The target is barstar (barnase inhibitor) from Micromonospora.

Target sequence: MTEWRDATAFYLASGADDDEQWLRGLSSRIDLRSDRLVFDEHSSMLNCEWAGLDCRAQLTSGPTGTTLIISYFARDFREHVAAESERWRDFCRLFARACLELDPAVAVALGTISDDVLSDVRDFDSLVAEGNAAGLQDRWHALLYLSPALAQSAEPSRATAPLARLLPNGGRVSWDWRYDDFPE

Starting minibinder: MNFKKPLKYLIKLAKKHGVGPEEIEKEIEELLEENDDSPEAIRALLDRLEEKAEKADSPVLVINVERIMVFL

The two are predicted to dock like this:
């Protein structure tokens, strides 16, 4: 029985000399559960618990330098949030807190697709590299974070379209599916 | 909740990956033509599509079906 993994991605500046040390440092920064941190040297992934889910964290090359990818089984995520409505709100709080702590150029949950190169859809990494805030917001996403700089350059970036909230750092989180569900 | 846009996106993915694109398109269009937005009808459709995607070993389709189900 095969389950496929979805991810939350954070597009960071150029990165770490030591992936394991950097990833283990996440436990104090973004609420990874410290008693679950097992680094696999073969895959360069940290097995961890994040958002109440069994996850893998890894660093890869990306358009802003380094991309942090926290992956989890897609079905586990769906079942987890379906069990209680507050779990989606908890995830949103965790996502926003991680964005404030990590200060990425862009972050996305349930939205970046490895297969975004459809004939009528631009590649997500290319949109990030270009700083194309409007293009990023037009893509399918559950949660999208834009850094303060990108949020300001999104010229008709109305806080209400789609649904959006400004964070204390001036960054912006938008979401596509649940009106008024983003928690304080 | 309007599921028309994400369901039509699944049609595009099925065509790109060759996973029963005519069957998937027919099922989605029939659901949309009935204007049946019940969560039960959409869930039943998505369960069938996920089974097809799993049998075809299509991670992109499976993941996108699961994403839509988050919001049912």

All structures and outcomes here come from computational predictions of the binding interface, not from measurements.

## Step 1: P6M/E66D

With P6M/E66D, the binder was predicted to bind far worse, so the starting design remained the running best. In binder helix 1, P6 had rested against target W140. In helix 4, E66 had touched target A74 and formed salt bridges with R75 and R78. The variant had no reliable placement, and the two effects could not be separated.

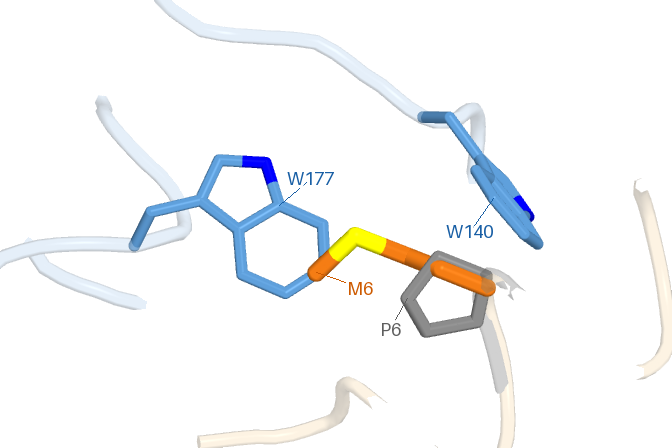
P6M overlaid on the earlier pose near target W140 and W177, with the old side chain gray, the new one orange and target residues blue. Dashes in these pictures mark polar contacts in a single prediction; only those that persist from model to model count as bonds in the text.

## Step 2: K5P

K5P had far lower predicted affinity than the running best. Binder K5 had leaned on target W140, and the variant found no convincing fit. Proline removes lysine's long chain and may have distorted helix 1 beside the existing P6.

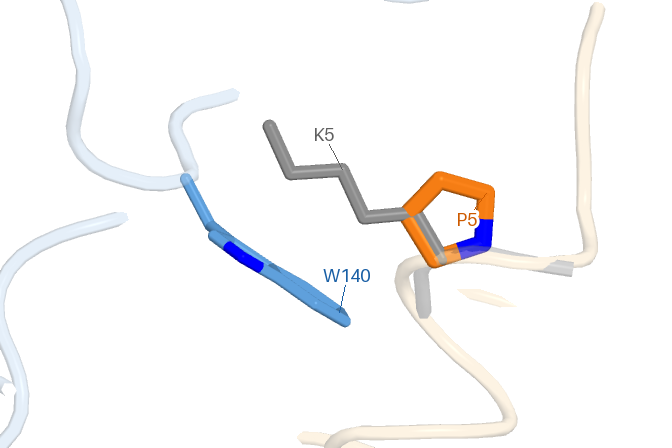
K5P overlaid on the earlier pose, beside target W140.

## Step 3: K12E/E66A

For K12E/E66A, computed binding strength shrank sharply, leaving no dependable pose. Binder K12 had paired with target D120, which glutamate would probably repel, while alanine could not replace E66's bridges to target R75 and R78. Either loss could have mattered.

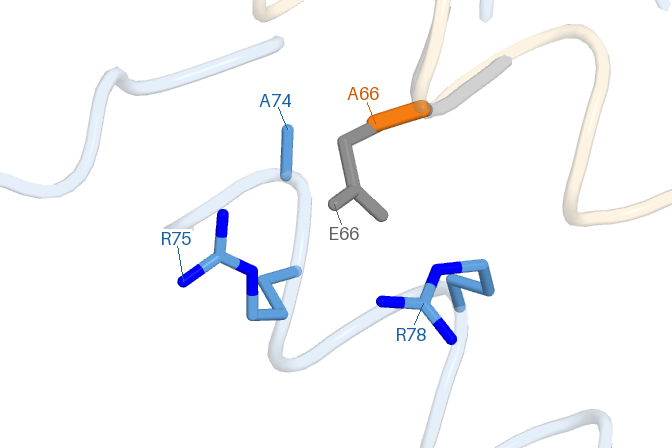
E66A overlaid on the earlier pose, with target A74, R75 and R78.

## Step 4: E66D

For predicted binding, E66D alone was highly detrimental, and the binder's placement became uncertain. Aspartate keeps the charge but is one carbon shorter, suggesting that reaching and packing against target R75 and R78 took glutamate's length.

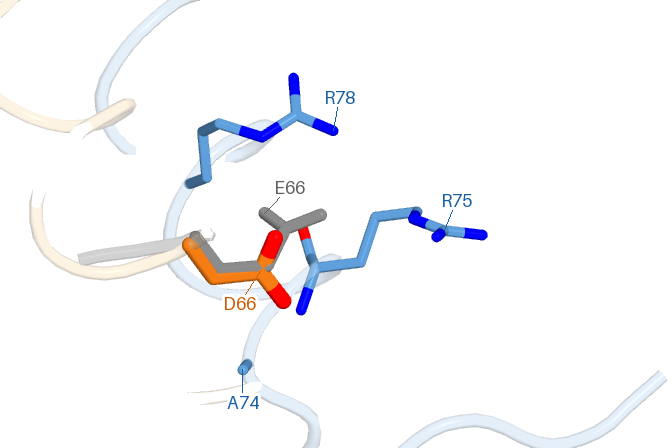
E66D overlaid on the earlier pose, with target A74, R75 and R78.

## Step 5: H17N/N64W

With H17N/N64W, the modelled interface bound far worse and had no clear arrangement. Binder H17 had hydrogen-bonded to target D115, while N64 had grazed target I113. Losing that bond or crowding the interface with tryptophan could explain the result.

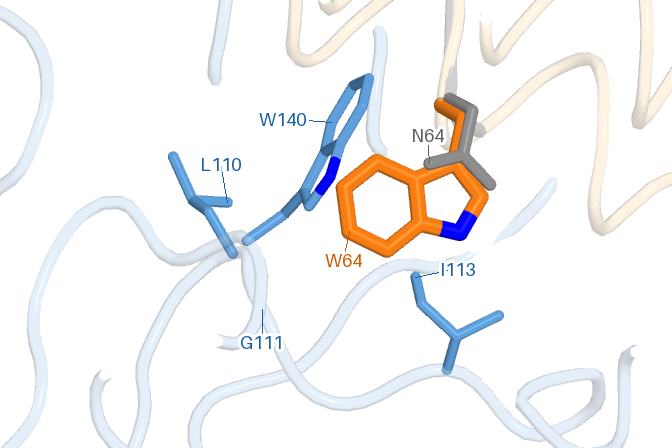
N64W overlaid on the earlier pose, among target L110, G111, I113 and W140.

## Step 6: L13N/R67N

Modelling suggested that L13N/R67N greatly loosened binding, with no trustworthy pose. Binder R67 had bridged to target D6, bonded to the T112 backbone and lain against L110 and I113. Asparagine may have been too short there. Binder L13 had no lasting target contact, but making it polar may have unsettled the fold.

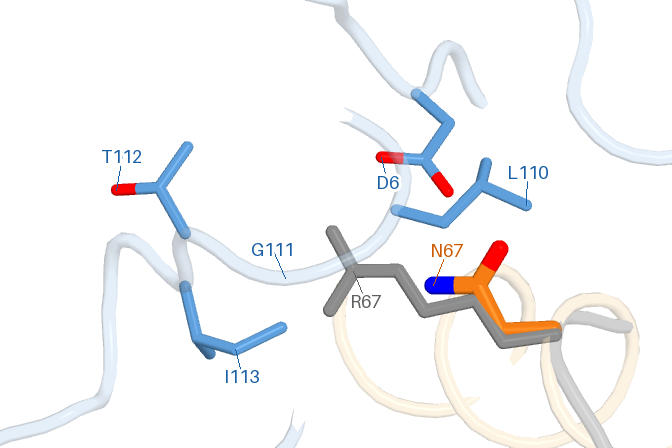
R67N overlaid on the earlier pose, near target D6 and L110 through I113.

## Step 7: K16P

With K16P, the binder was expected to bind far worse and could not be placed reliably. Proline could not keep K16's salt bridge to target D115 and, lacking a backbone amide hydrogen, probably disrupted helix 1 too.

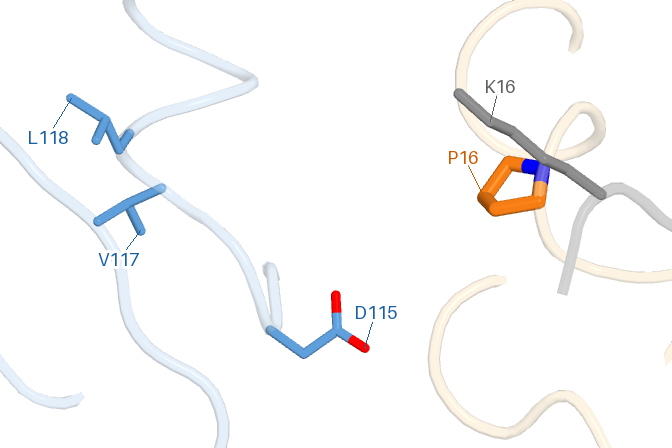
K16P with target D115, V117 and L118.

## Step 8: M1P/P59G

M1P/P59G had higher predicted affinity and became the running best. Binder M1 had packed against target W177, and P59 against target W4, yet their replacements only brushed those rings. Elsewhere, binder K12 gained contact with target L118. These contacts do not readily explain the gain, and neither substitution was tested alone.

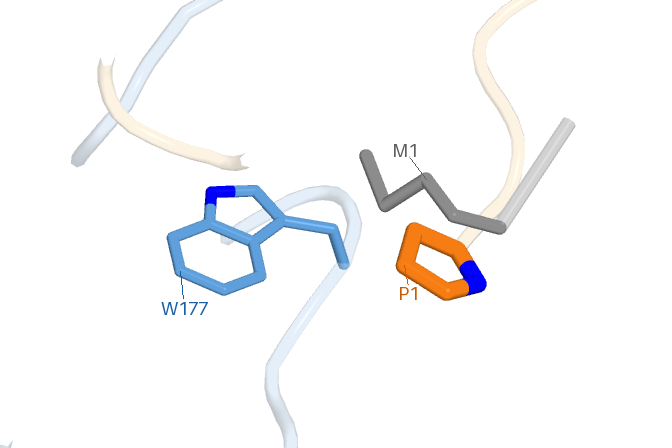
M1P beside target W177.

## Step 9: I63V/E66L

For I63V/E66L, predicted binding strength fell steeply. Binder L66 still touched target A74, R75 and R78 but made no salt bridges, which hints that charge mattered along with length. However, binder position 63 also traded target W4 and R5 for I113, and helix 1 lost contacts with target V117 and L118.

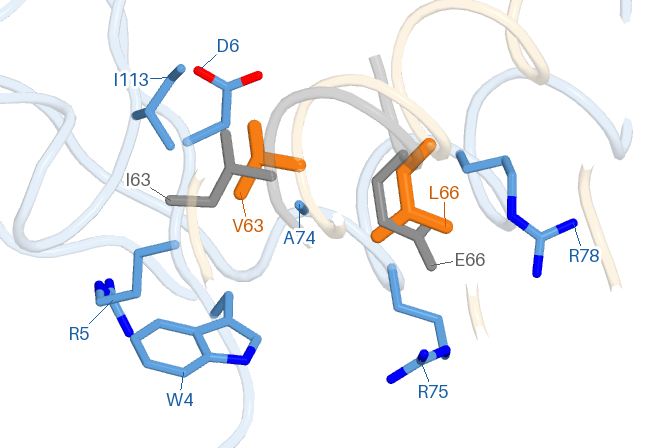
I63V/E66L with target W4, R5, D6, A74, R75, R78 and I113.

## Step 10: F71L

For computed binding, F71L was beneficial, and it joined the running best. Near the end of binder helix 4, F71 had contacted target W88, A142 and W177; leucine sat against W177 and R178 in a shifted pose.

The smaller side chain may have let the binder settle differently. Contacts with target V117 and L118 disappeared, but binder P1 and the N2 backbone engaged target W177, and binder Y9 hydrogen-bonded to target D120.

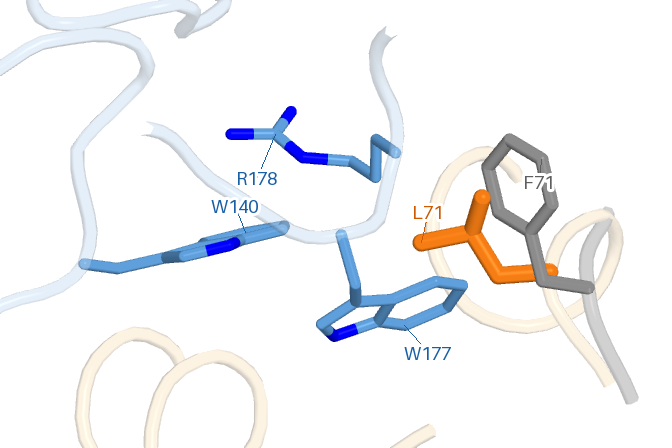
F71L near target W140, W177 and R178, with the old binder overlaid on the new pose.

## Step 11: K8E/V60A

With K8E/V60A, the predicted interface bound far worse. Reversing binder K8's charge removed its salt bridge to target D138. Alanine at binder position 60 still reached target W4 but no longer S114 or D115. The pose moved, and binder N64 lost its bond to the target I113 backbone. Either substitution could have been responsible.

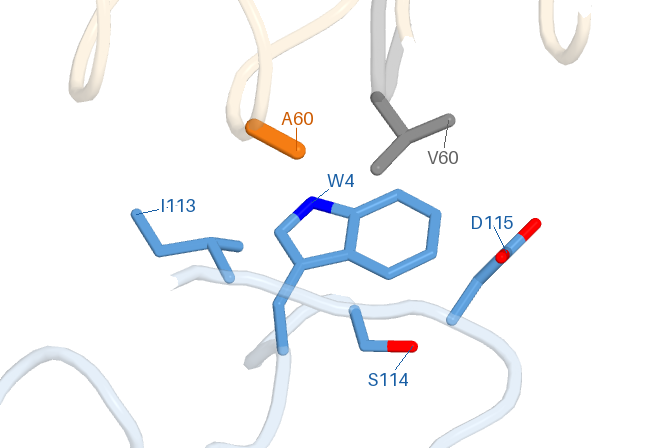
V60A with target W4, I113, S114 and D115.

## Step 12: H17K/I63A

The modelled complex suggested that H17K/I63A tightened binding, and both substitutions were carried forward. Binder K17 turned a hydrogen bond with target D115 into a salt bridge, while A63 kept target W4 and let go of I113. Binder V60 picked up that I113 contact, and K16 gained links to target S119 and D123. More positive charge plausibly suited this acidic patch.

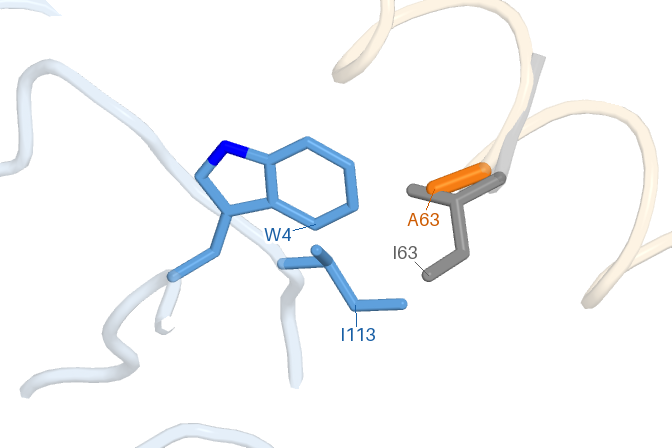
I63A beside target W4 and I113.

## Step 13: L71P

With L71P, the binder was predicted to bind far worse. Leucine's packing against target W177 and R178 vanished, the pose shifted, and binder K16 and R67 lost contacts as well. Proline probably both lacked the reach and disturbed the end of helix 4.

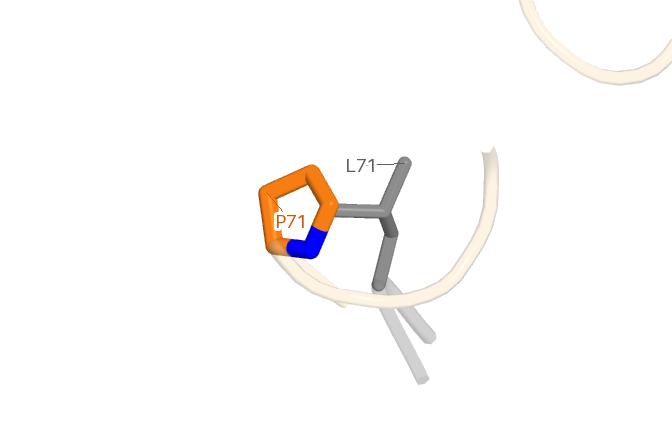
L71P with the old binder overlaid on the new pose and no target residue near enough to draw.

## Step 14: Y9R/K16R

Y9R/K16R had lower computed affinity than the running best. Binder R9 kept contact with target T112 and W140 and formed a salt bridge with D120. Binder R16 kept its bridges to target D120 and D123 but lost the hydrogen bonds to S119. Binder R67 also came close to the like-charged target R78. Such costs may have outweighed the new bridge.

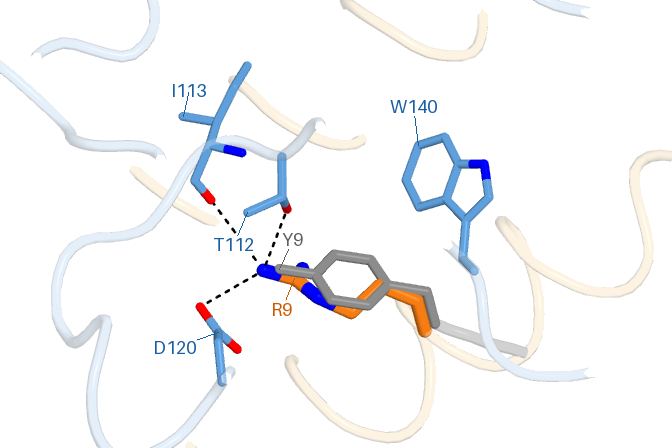
Y9R with target T112, I113, D120 and W140.

## Step 15: P6G

For modelled binding, P6G was strongly detrimental. Proline's ring had sat against target W140, which glycine scarcely reached, and binder R67 lost that tryptophan too. New contacts elsewhere did not compensate, suggesting that proline supplied useful packing and rigidity.

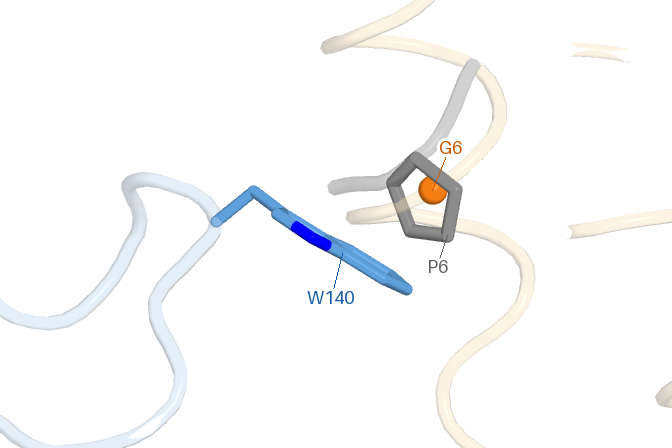
P6G beside target W140.

## Step 16: K17H

With K17H, the computed interface bound worse. The salt bridge to target D115 reverted to a hydrogen bond, and binder K16 lost its bond to the target S119 backbone. This reversal isolated part of step 12 and supported a benefit from lysine, probably because histidine is mostly uncharged at neutral pH.

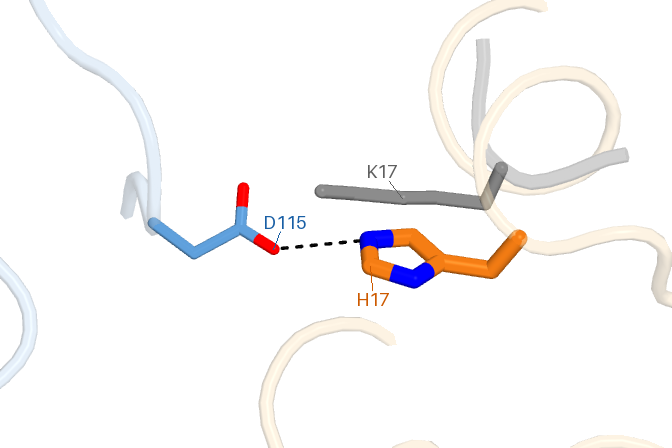
K17H beside target D115.

## Step 17: Y9F/R67M

The modelled complex indicated that Y9F/R67M tightened binding, making it the running best. Binder F9 gave up tyrosine's hydrogen bonds to target T112 and D120 and packed against T112 and W140. Binder M67 shed arginine's hydrogen bonds and its like-charge encounter with target R178, lying instead against R78, I113 and W140. Nonpolar packing and less repulsion may have helped, though neither substitution can be credited alone.

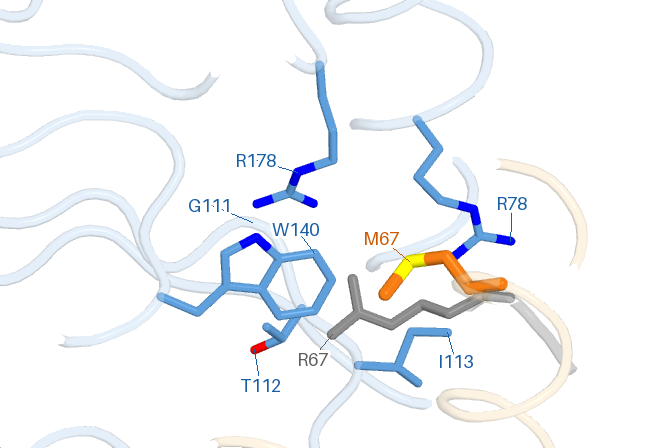
R67M with target R78, G111, T112, I113, W140 and R178.

## Step 18: K17L

For K17L, expected binding strength dropped sharply. Leucine hardly met target D115 and could form no salt bridge, and binder M67 lost contact with target R78. Together with histidine's milder decline, this suggests that the aspartate favored a charged partner, then a hydrogen-bonding one, over a nonpolar one.

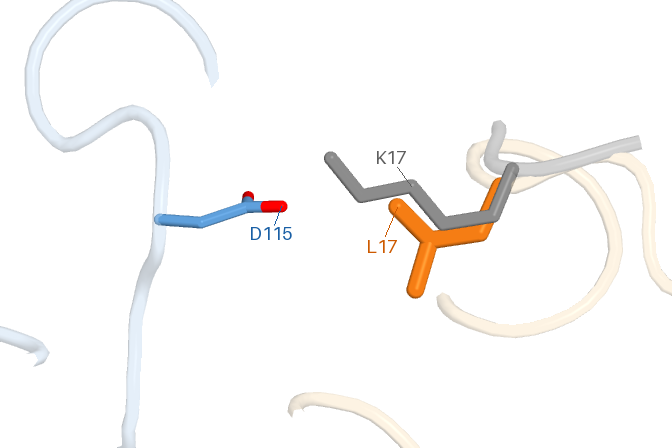
K17L beside target D115.

## What this target wants

The overall best came from step 17. It carried M1P/Y9F/H17K/P59G/I63A/R67M/F71L and was predicted to bind far better than the start, with a confidently modelled interface.

Final sequence: PNFKKPLKFLIKLAKKKGVGPEEIEKEIEELLEENDDSPEAIRALLDRLEEKAEKADSGVLVANVEMIMVLL

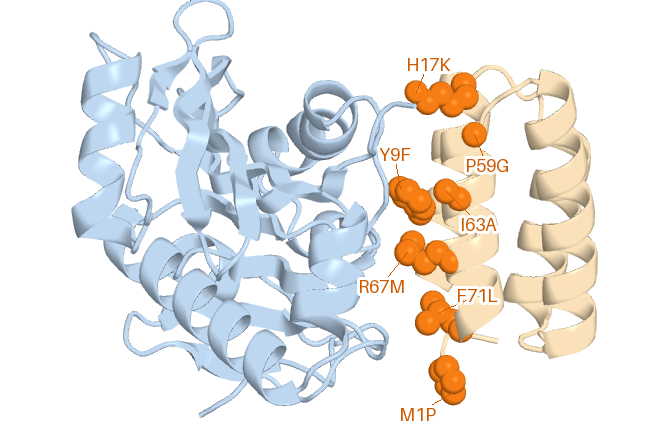
The final complex, with the target pale blue, the binder pale orange and side chains that differ from the start as orange spheres.

The predictions favor nonpolar packing around the target's tryptophans. Binder P6, F9, M67, I68 and the long chain of K5 gathered around target W140. Binder P1, F3 and L71 met target W177, with leucine preferred over phenylalanine or proline at 71. The compact binder residues V60 and A63 covered target W4 and I113.

They also favor lysines facing the acidic patch, with binder K16 pairing with target D120 and D123, and binder K17 with target D115. Glutamate is the safest choice at binder position 66: shortening it was very costly in the starting pose, although it was not among the final contacts.

The predictions argue against new prolines at binder helix positions 5, 16 and 71, glycine at 6, and losing the charge at 17. Reversing the charge at 8 or 12 also looks risky, though each was tried only alongside another substitution.